The target, a periplasmic heavy metal sensor from Caldithrix sp.: MRISNSVLKHTGLCCTIILFTLVGTILGQPRRRTLPDSSEIGVMVDTLAANLTLSDSVKSKVNRVYFASFTELKKELGGNRDDFRAMRNIRREITEKREKDTMALLNDKQKKAFTKIIEKRHNQMRERMKERRRQF

The starting binder, a nanobody: QVQLQESGGGLVQAGGSLRLSCAASGSDISFSILGWYRQAPGKQRELVAAINIIGDAIYANSVKGRFTISRDNAANTVYLQMNSLKPEDTAVYYCNVKEDFGFSRSGDYWGQGTQVTVSS

Predicted complex (target, then binder):
């Protein structure tokens, strides 16, 4: 996903930059995805490492957890595309395992922060489900 | 849409102090990495300081011991306290908020900048 940190940072604010770079960039639109690619997984881990001040050792372990988790998810979704309930359950289970395995690598301060990130993520998901119900 | 408004810049004598503020709207900064960058005329924008969600800060070597980044999550604001200012600190200072929390990227947002001028 990221081409270069310095290039992306400059393009976010300079006069050649689209004000809404989340859409219509050379990186493609729309951005709705079910599974991240390898580059996106790397960015996820880099972002978490920066947010939680992970050591290089812990970051490396988290990286392995994330790649293994999304590899398993890709495999499982490929086999069960016709059963929405099974797909939802598999996605939930694999996500919860990834979160648990990640949590086990963190110190107490990092665990507290990661718990808040998880809670925010779950709250955002509930709010999106409420909006969908209102539309139907 | 995240919007950032910097304030607190201006003209100051060498050795003086300024406090920059950046108020955010449209996003809760509690879960964001917050940063201050600067750009002097004819130079590339450079990181000055950043602070993560657990409160750990990093600083450019040129400002360590003189500048302090802080966050006030209740006020949705990030600060840069600048002490012992030098003429080489003269630049436009930019606030930055990074919201990328995992499963999808959400944004990398910048303020319009505030001028800091340190006269000798």
């Amino acid at each position: 996903m990221r081409i270069s940190n310095s290039v992306l940072k400059h393009t976010g604010l300079c006069c050649t930059i689209i004000l809404f770079t989340l859409v219509g960039t050379i990186l493609g639109q729309p951005r709705r995805r079910t599974l991240p690619d390898s580059s996106e997984i790397g960015v996820m881990v880099d972002t978490l490492a920066a947010n939680l001040t992970l050591s290089d050792s812990v970051k490396s372990k988290v990286n392995r957890v994330y790649f293994a988790s999304f590899t398993e998810l890709k495999k499982e979704l490929g086999g069960n595309r016709d059963d929405f309930r099974a797909m939802r359950n598999i996605r939930r289970e694999i996500t919860e395992k990834r979160e648990k395995d990640t949590m086990a690598l963190l110190n107490d301060k990092q665990k507290k922060a990661f718990t808040k990130i998880i809670e925010k993520r779950h709250n955002q998901m509930r709010e999106r489900m409420k909006e969908r119900r209102r539309q139907f | 849409q995240v919007q950032l408004q910097e304030s607190g810049g201006g003209l100051v004598q060498a050795g003086g102090s300024l406090r920059l503020s950046c108020a955010a709207s449209g996003s809760d900064i509690s879960f964001s990495i917050l940063g201050w960058y600067r750009q002097a005329p004819g130079k590339q924008r450079e990181l000055v300081a950043a602070i993560n969600i657990i409160g750990d800060a990093i600083y450019a070597n040129s400002v360590k011991g003189r500048f302090t980044i802080s966050r006030d999550n209740a006020a949705n604001t990030v600060y840069l306290q600048m002490n012992s200012l030098k003429p080489e600190d003269t630049a436009v200072y930019y606030c930055n908020v990074k919201e990328d929390f995992g499963f999808s990227r959400s944004g990398d947002y910048w303020g319009q900048g505030t001028q800091v001028t340190v006269s000798s």

The site spans two mostly helical stretches of the target, one running from Glu40 to the loop residue Thr53, the other rich in lysine and arginine and running from Lys109 to Arg128. Numbering is sequential along each chain, with no antibody scheme. All structures and binding effects here are computed, not measured. Each round edits the best binder so far, called the template.

Binder Asn52, in CDR2, hydrogen-bonds to target Thr53 and the backbone of Ala50 and Asn51. Phe103 rests on target Met44, while Ser32 has no steady partner. Does S32L+N52S+F103T push affinity up or down?

Far down, by prediction, with no reliable binding pose. Losing the asparagine's hydrogen bonds is a plausible cause, though the other edits may contribute.

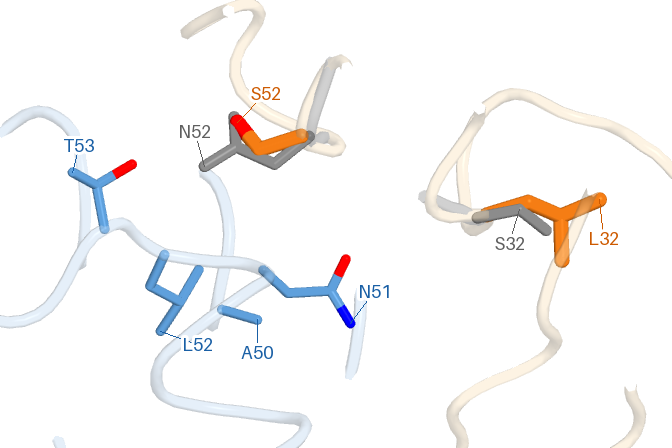
N52S and S32L are laid onto the template's pose near target Ala50 to Thr53, with old side chains gray, new ones orange and target residues blue. In every panel, a dashed line is a polar contact in that particular model; the discussion ignores those that don't recur across predictions.

N52L+R105W+S106W replaces the same asparagine, an arginine close to the like charge of target Arg31, and a serine without steady contact. True or false: this variant binds less tightly than the template?

True, predicted binding is far weaker, and the pose is uncertain. Leucine's side chain cannot hydrogen-bond, which may outweigh any relief from charge repulsion.

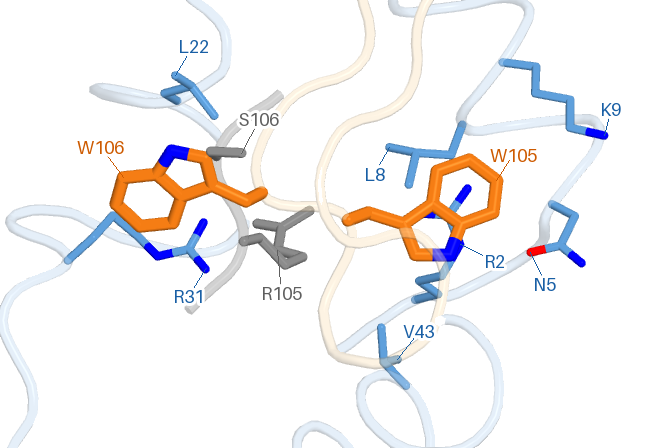
R105W and S106W are laid onto the template's pose, with target residues including Arg31 and Val43.

Binder Ile33, in CDR1, lies against target Ala50 and Asn51. Does the I33L variant hold on as well as before?

Yes, and even better by prediction, so it becomes the template. The pose shifts, Leu33 only grazes Asn51, and binder Asp56 loses its salt bridge to target Lys109. These contacts do not explain the gain.

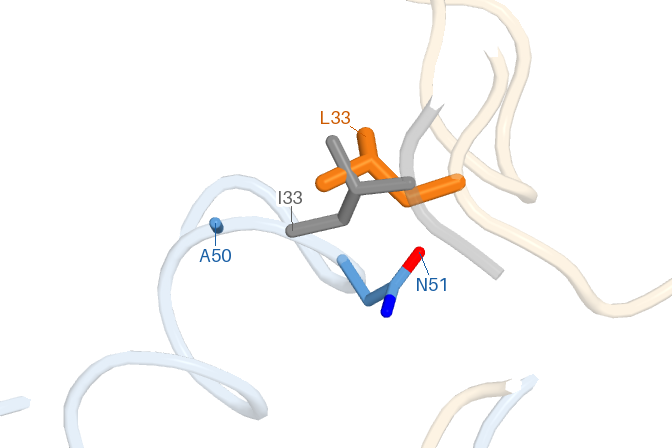
I33L is shown beside target Ala50 and Asn51.

Binder Ser104, in CDR3, hydrogen-bonds to target Arg128. Which way would you expect S104R to move affinity?

Neither way, it seems: predicted binding is about level, and the template stays. Arg104 merely brushes target Arg33 in a shifted pose, suggesting that the serine's bond is worth little here.

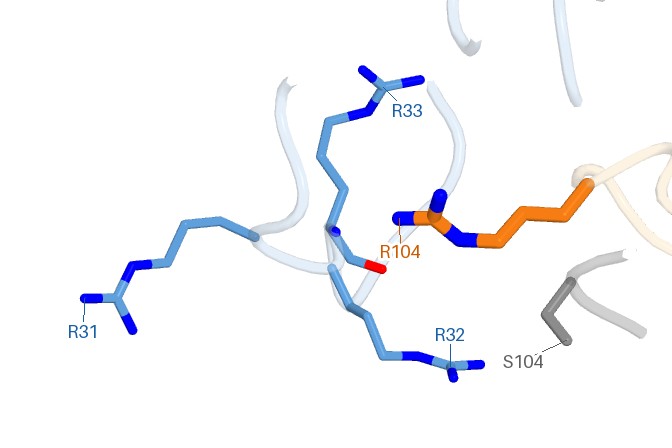
S104R is shown near target Arg31 to Arg33, with the old binder laid onto the new pose.

Binder Leu33 and Phe103 lightly touch target Asn51 and Phe20 respectively, and Ser106 has no steady partner. True or false: L33I+F103G+S106I loosens binding?

True, modelled binding weakens. The binder shifts, setting Ile33 against target Phe20 and Asn51, Ile106 against Val23, and Gly103 just within reach of Met44. Undoing the favorable I33L may be the cost, but no edit is isolated.

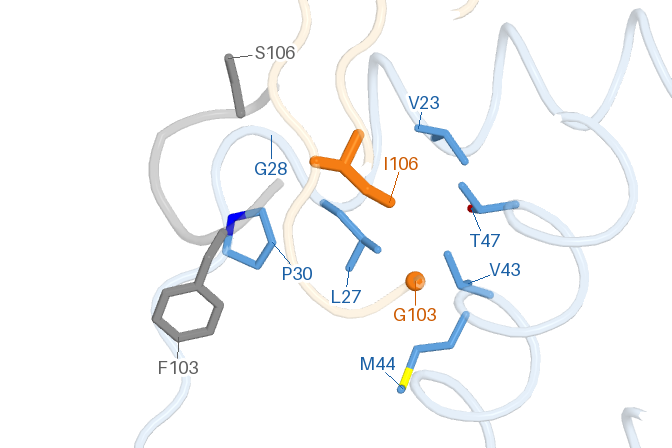
F103G and S106I are shown near target Val23, Met44 and Thr47, with the old binder laid onto the new pose.

Binder Asp56, in CDR2, leans on target Thr53 and hydrogen-bonds to it. Does the D56Y variant keep as good a grip?

No, it is predicted to hold less well. Tyrosine keeps the packing but loses the bond, and binder Ile53 slips off target Ile117. Those losses seem to outweigh new hydrogen bonds from binder Asp28 and Ser32 to target Lys120.

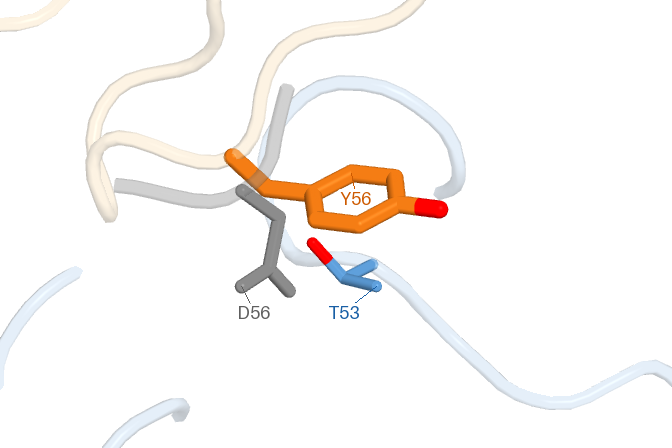
D56Y is shown beside target Thr53.

Binder Asn52 still bonds to target Ala50, Asn51 and Thr53, while Phe101 lies against target Arg121. Would you say N52H+F101I raises or lowers affinity?

It sharply lowers predicted affinity, and no dependable pose emerges. Histidine can hydrogen-bond, but its ring probably cannot copy the geometry of asparagine's small amide. F101I may share the blame.

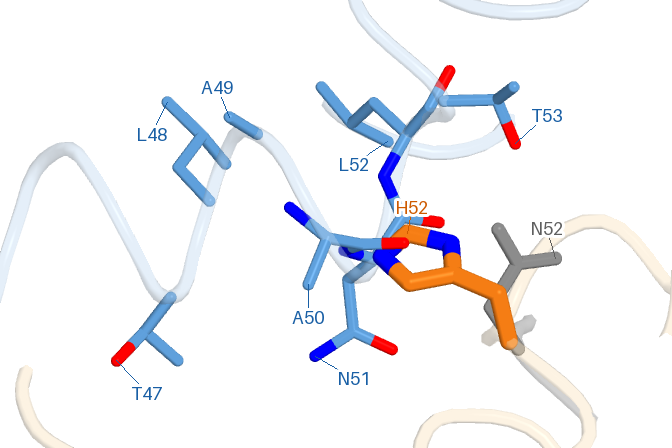
N52H is laid onto the template's pose near target Thr47 to Thr53.

In CDR3, F101L+F103G+S106I replaces the ring on target Arg121, the ring grazing target Phe20, and the unengaged serine. True or false: the variant binds less tightly?

False, it is predicted to bind more tightly and becomes the template. In a shifted pose, Ile106 covers target Met44 and Thr47, and Leu101 makes a backbone hydrogen bond with target Arg128, which Gly103 skims. Binder Glu99 gains a salt bridge to target Lys120. Shedding both rings may let the loop settle differently. F103G+S106I fares worse alongside L33I, so the credit belongs to the combination.

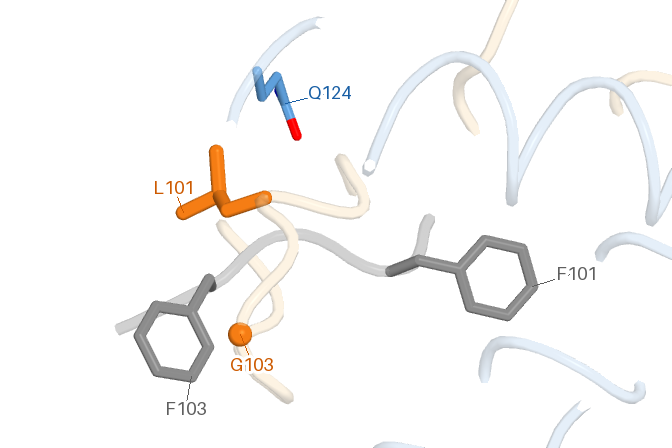
F101L and F103G are shown near target Gln124, with the old binder laid onto the new pose.

In CDR1, Phe31 sits on target Lys116 and Lys120, and Leu33 now rests on target Ala50. Does the F31L+L33I variant hold on as well as the template?

Yes, its computed grip is better still, and both edits carry forward. Leu31 keeps the lysines and adds target Ile117, while Ile33 covers Ala50 and Asn51. As the pose adjusts, binder Ile53 bonds backbone to backbone with target Asn51, and Ile54 gains a backbone hydrogen bond to target Lys109. Leucine may fit this helix face better than a flat ring does, though neither edit is tested alone here.

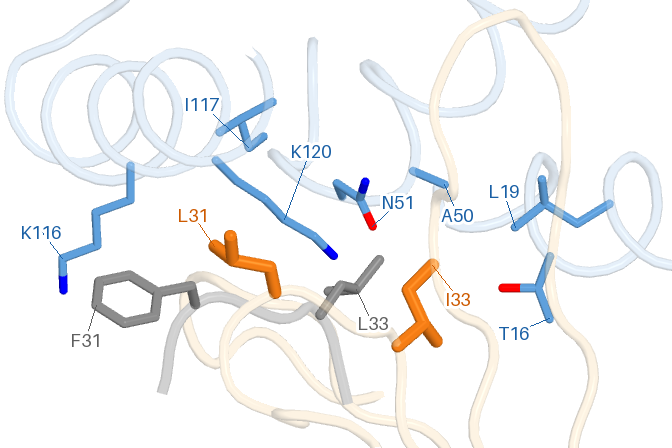
F31L and L33I are shown with target Ala50, Asn51, Lys116, Ile117 and Lys120.

Binder Asp100, in CDR3, touches target Thr47 and holds target Arg121 through a salt bridge and a backbone hydrogen bond. Does D100L send affinity up or down?

Down, by prediction. Leu100 finds target Ile117 and a backbone hydrogen bond with Lys120, but the shift breaks binder Ile53's bond to target Asn51. Hydrophobic contact apparently cannot repay the lost charge pair.

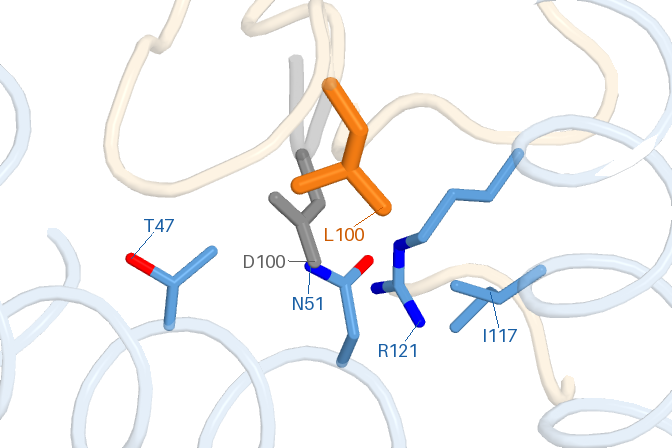
D100L is shown with target Thr47, Asn51, Ile117 and Arg121.

D100Y+L101W replaces that aspartate and a leucine that skims target Arg121 and Gln124. True or false: binding weakens?

True, and the predicted drop is large. Trp101 spreads over target Lys120, Arg121 and Gln124, and Tyr100 keeps Thr47, but the salt bridges from binder positions 99 and 100 vanish. This basic helix seems to prefer acidic partners to aromatic bulk.

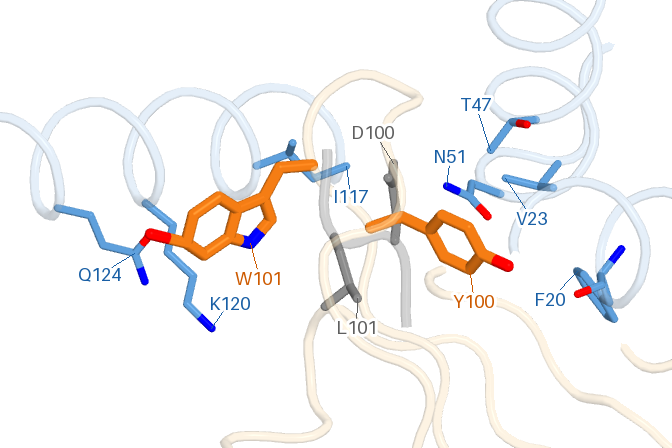
D100Y and L101W are shown with target residues including Thr47, Lys120 and Gln124.

Binder Tyr59, in CDR2, has no lasting target contact. Does the Y59F variant hold on as well as before?

Yes, about as well by prediction, and the template is unchanged. The pose shifts, but Phe59 also stays clear of the target, so the hydroxyl probably matters little.

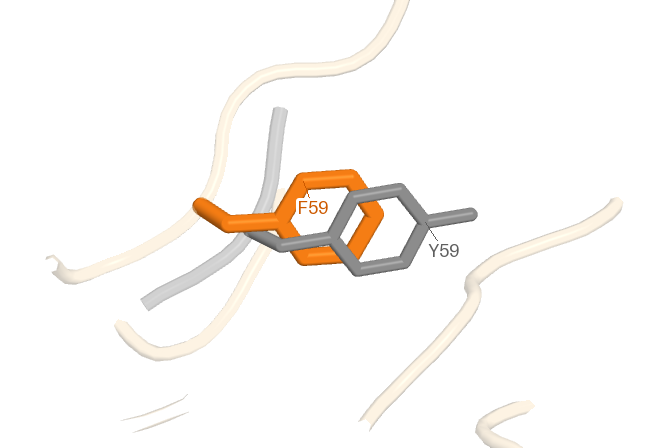
Y59F is shown with no target residue close enough to draw.

Binder Ile33 covers target Ala50 and Asn51, Gly103 brushes target Met44, and Ser104 nestles against target Glu40 and Val43. In your view, does I33G+G103F+S104M raise or lower affinity?

Computed affinity falls steeply. Phe103 reaches target Met44 and Tyr66, but Gly33 loses contact and Met104 only grazes target Leu19. Binder Asp100 also loses its bonds to Arg121. Both the missing side chain at 33 and a displaced CDR3 could be responsible.

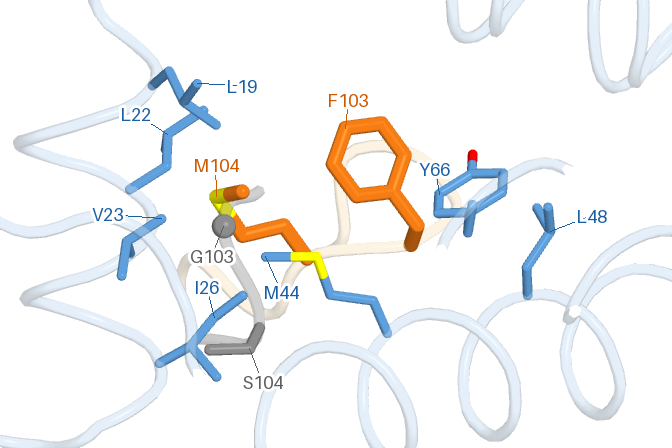
G103F and S104M are shown with target residues including Leu19, Met44 and Tyr66.

Binder Leu31 contacts target Lys116, Ile117 and Lys120, Ile58 has no steady partner, and Asp100 pairs with target Arg121. True or false: L31Y+I58L+D100A binds less tightly than the template?

True, by prediction. Tyr31 misses Ile117, Leu58 scarcely reaches target Leu13, and Ala100 retains only target Thr47. Binder Glu99's salt bridge goes too. Lost charge pairing fits the other edits at 100, though the ring at 31 may also cost something.

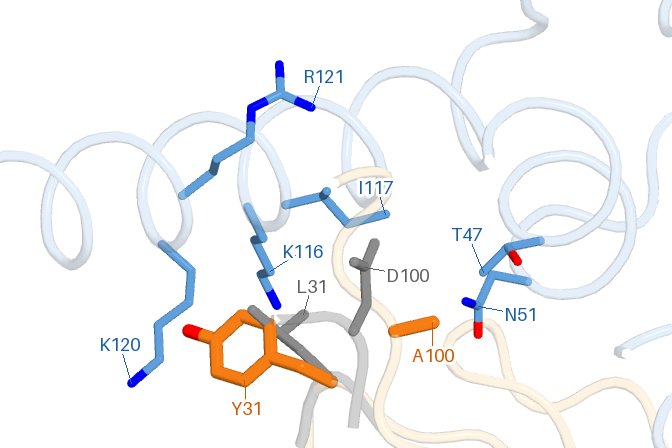
L31Y and D100A are shown with target residues including Lys116, Ile117, Lys120 and Arg121.

Binder Ser104 remains against target Glu40 and Val43. Does S104F preserve the template's grip?

No, the modelled hold is weaker. Phe104 settles on target Met44 and Arg121, while binder Asp100 loses its bonds to that arginine. The ring may displace a more valuable interaction. Size alone is an incomplete explanation, since an earlier template tolerates arginine here.

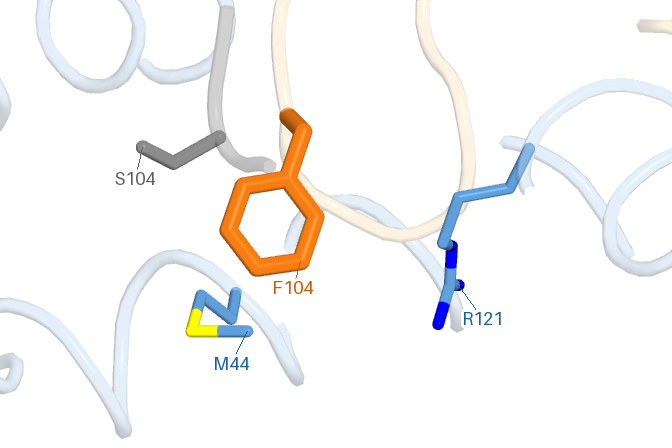
S104F is shown near target Met44 and Arg121, with the old binder laid onto the new pose.

Binder Ile54, in CDR2, presses against target Leu52 and Lys109, with a backbone hydrogen bond to the latter. Does I54R push affinity up or down?

Far down, by prediction, leaving no trustworthy pose. Arginine likely spoils the hydrophobic fit while bringing positive charge next to the lysine.

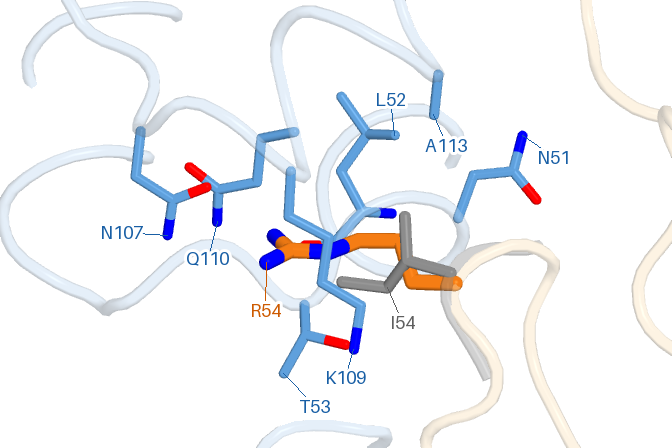
I54R is laid onto the template's pose near target Leu52, Lys109 and Ala113.

The best design carries F31L+F101L+F103G+S106I, with position 33 back to isoleucine, and is predicted to bind far better than the start, through a confidently modelled interface. Its sequence: QVQLQESGGGLVQAGGSLRLSCAASGSDISLSILGWYRQAPGKQRELVAAINIIGDAIYANSVKGRFTISRDNAANTVYLQMNSLKPEDTAVYYCNVKEDLGGSRIGDYWGQGTQVTVSS

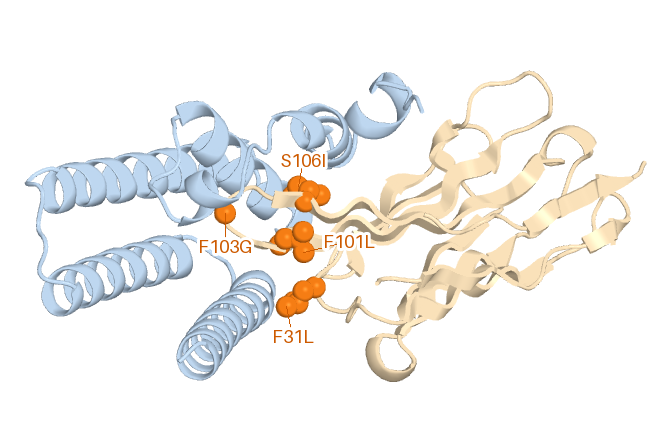
The final complex is shown with the target pale blue, the binder pale orange, and side chains that differ from the start as orange spheres.

The predictions favor a binder whose CDR2 grips target Ala50 to Thr53, with Asn52 and Asp56 supplying hydrogen bonds and Ile53 and Ile54 supplying hydrophobic packing. In CDR1 they favor aliphatic side chains: leucine at 31, reaching target Ile117, and isoleucine or leucine at 33, depending on context. In CDR3 they favor acidic Glu99 and Asp100 opposite target Lys120 and Arg121, serine at 104, and Leu101, Gly103 and Ile106 as a set.

They argue against arginine at binder position 54, tyrosine at 56, removing the charge at 100, and bulky CDR3 edits that gain packing at the expense of salt bridges. Replacing Asn52 also looks risky: every variant lacking it fares far worse, although each carries other edits too.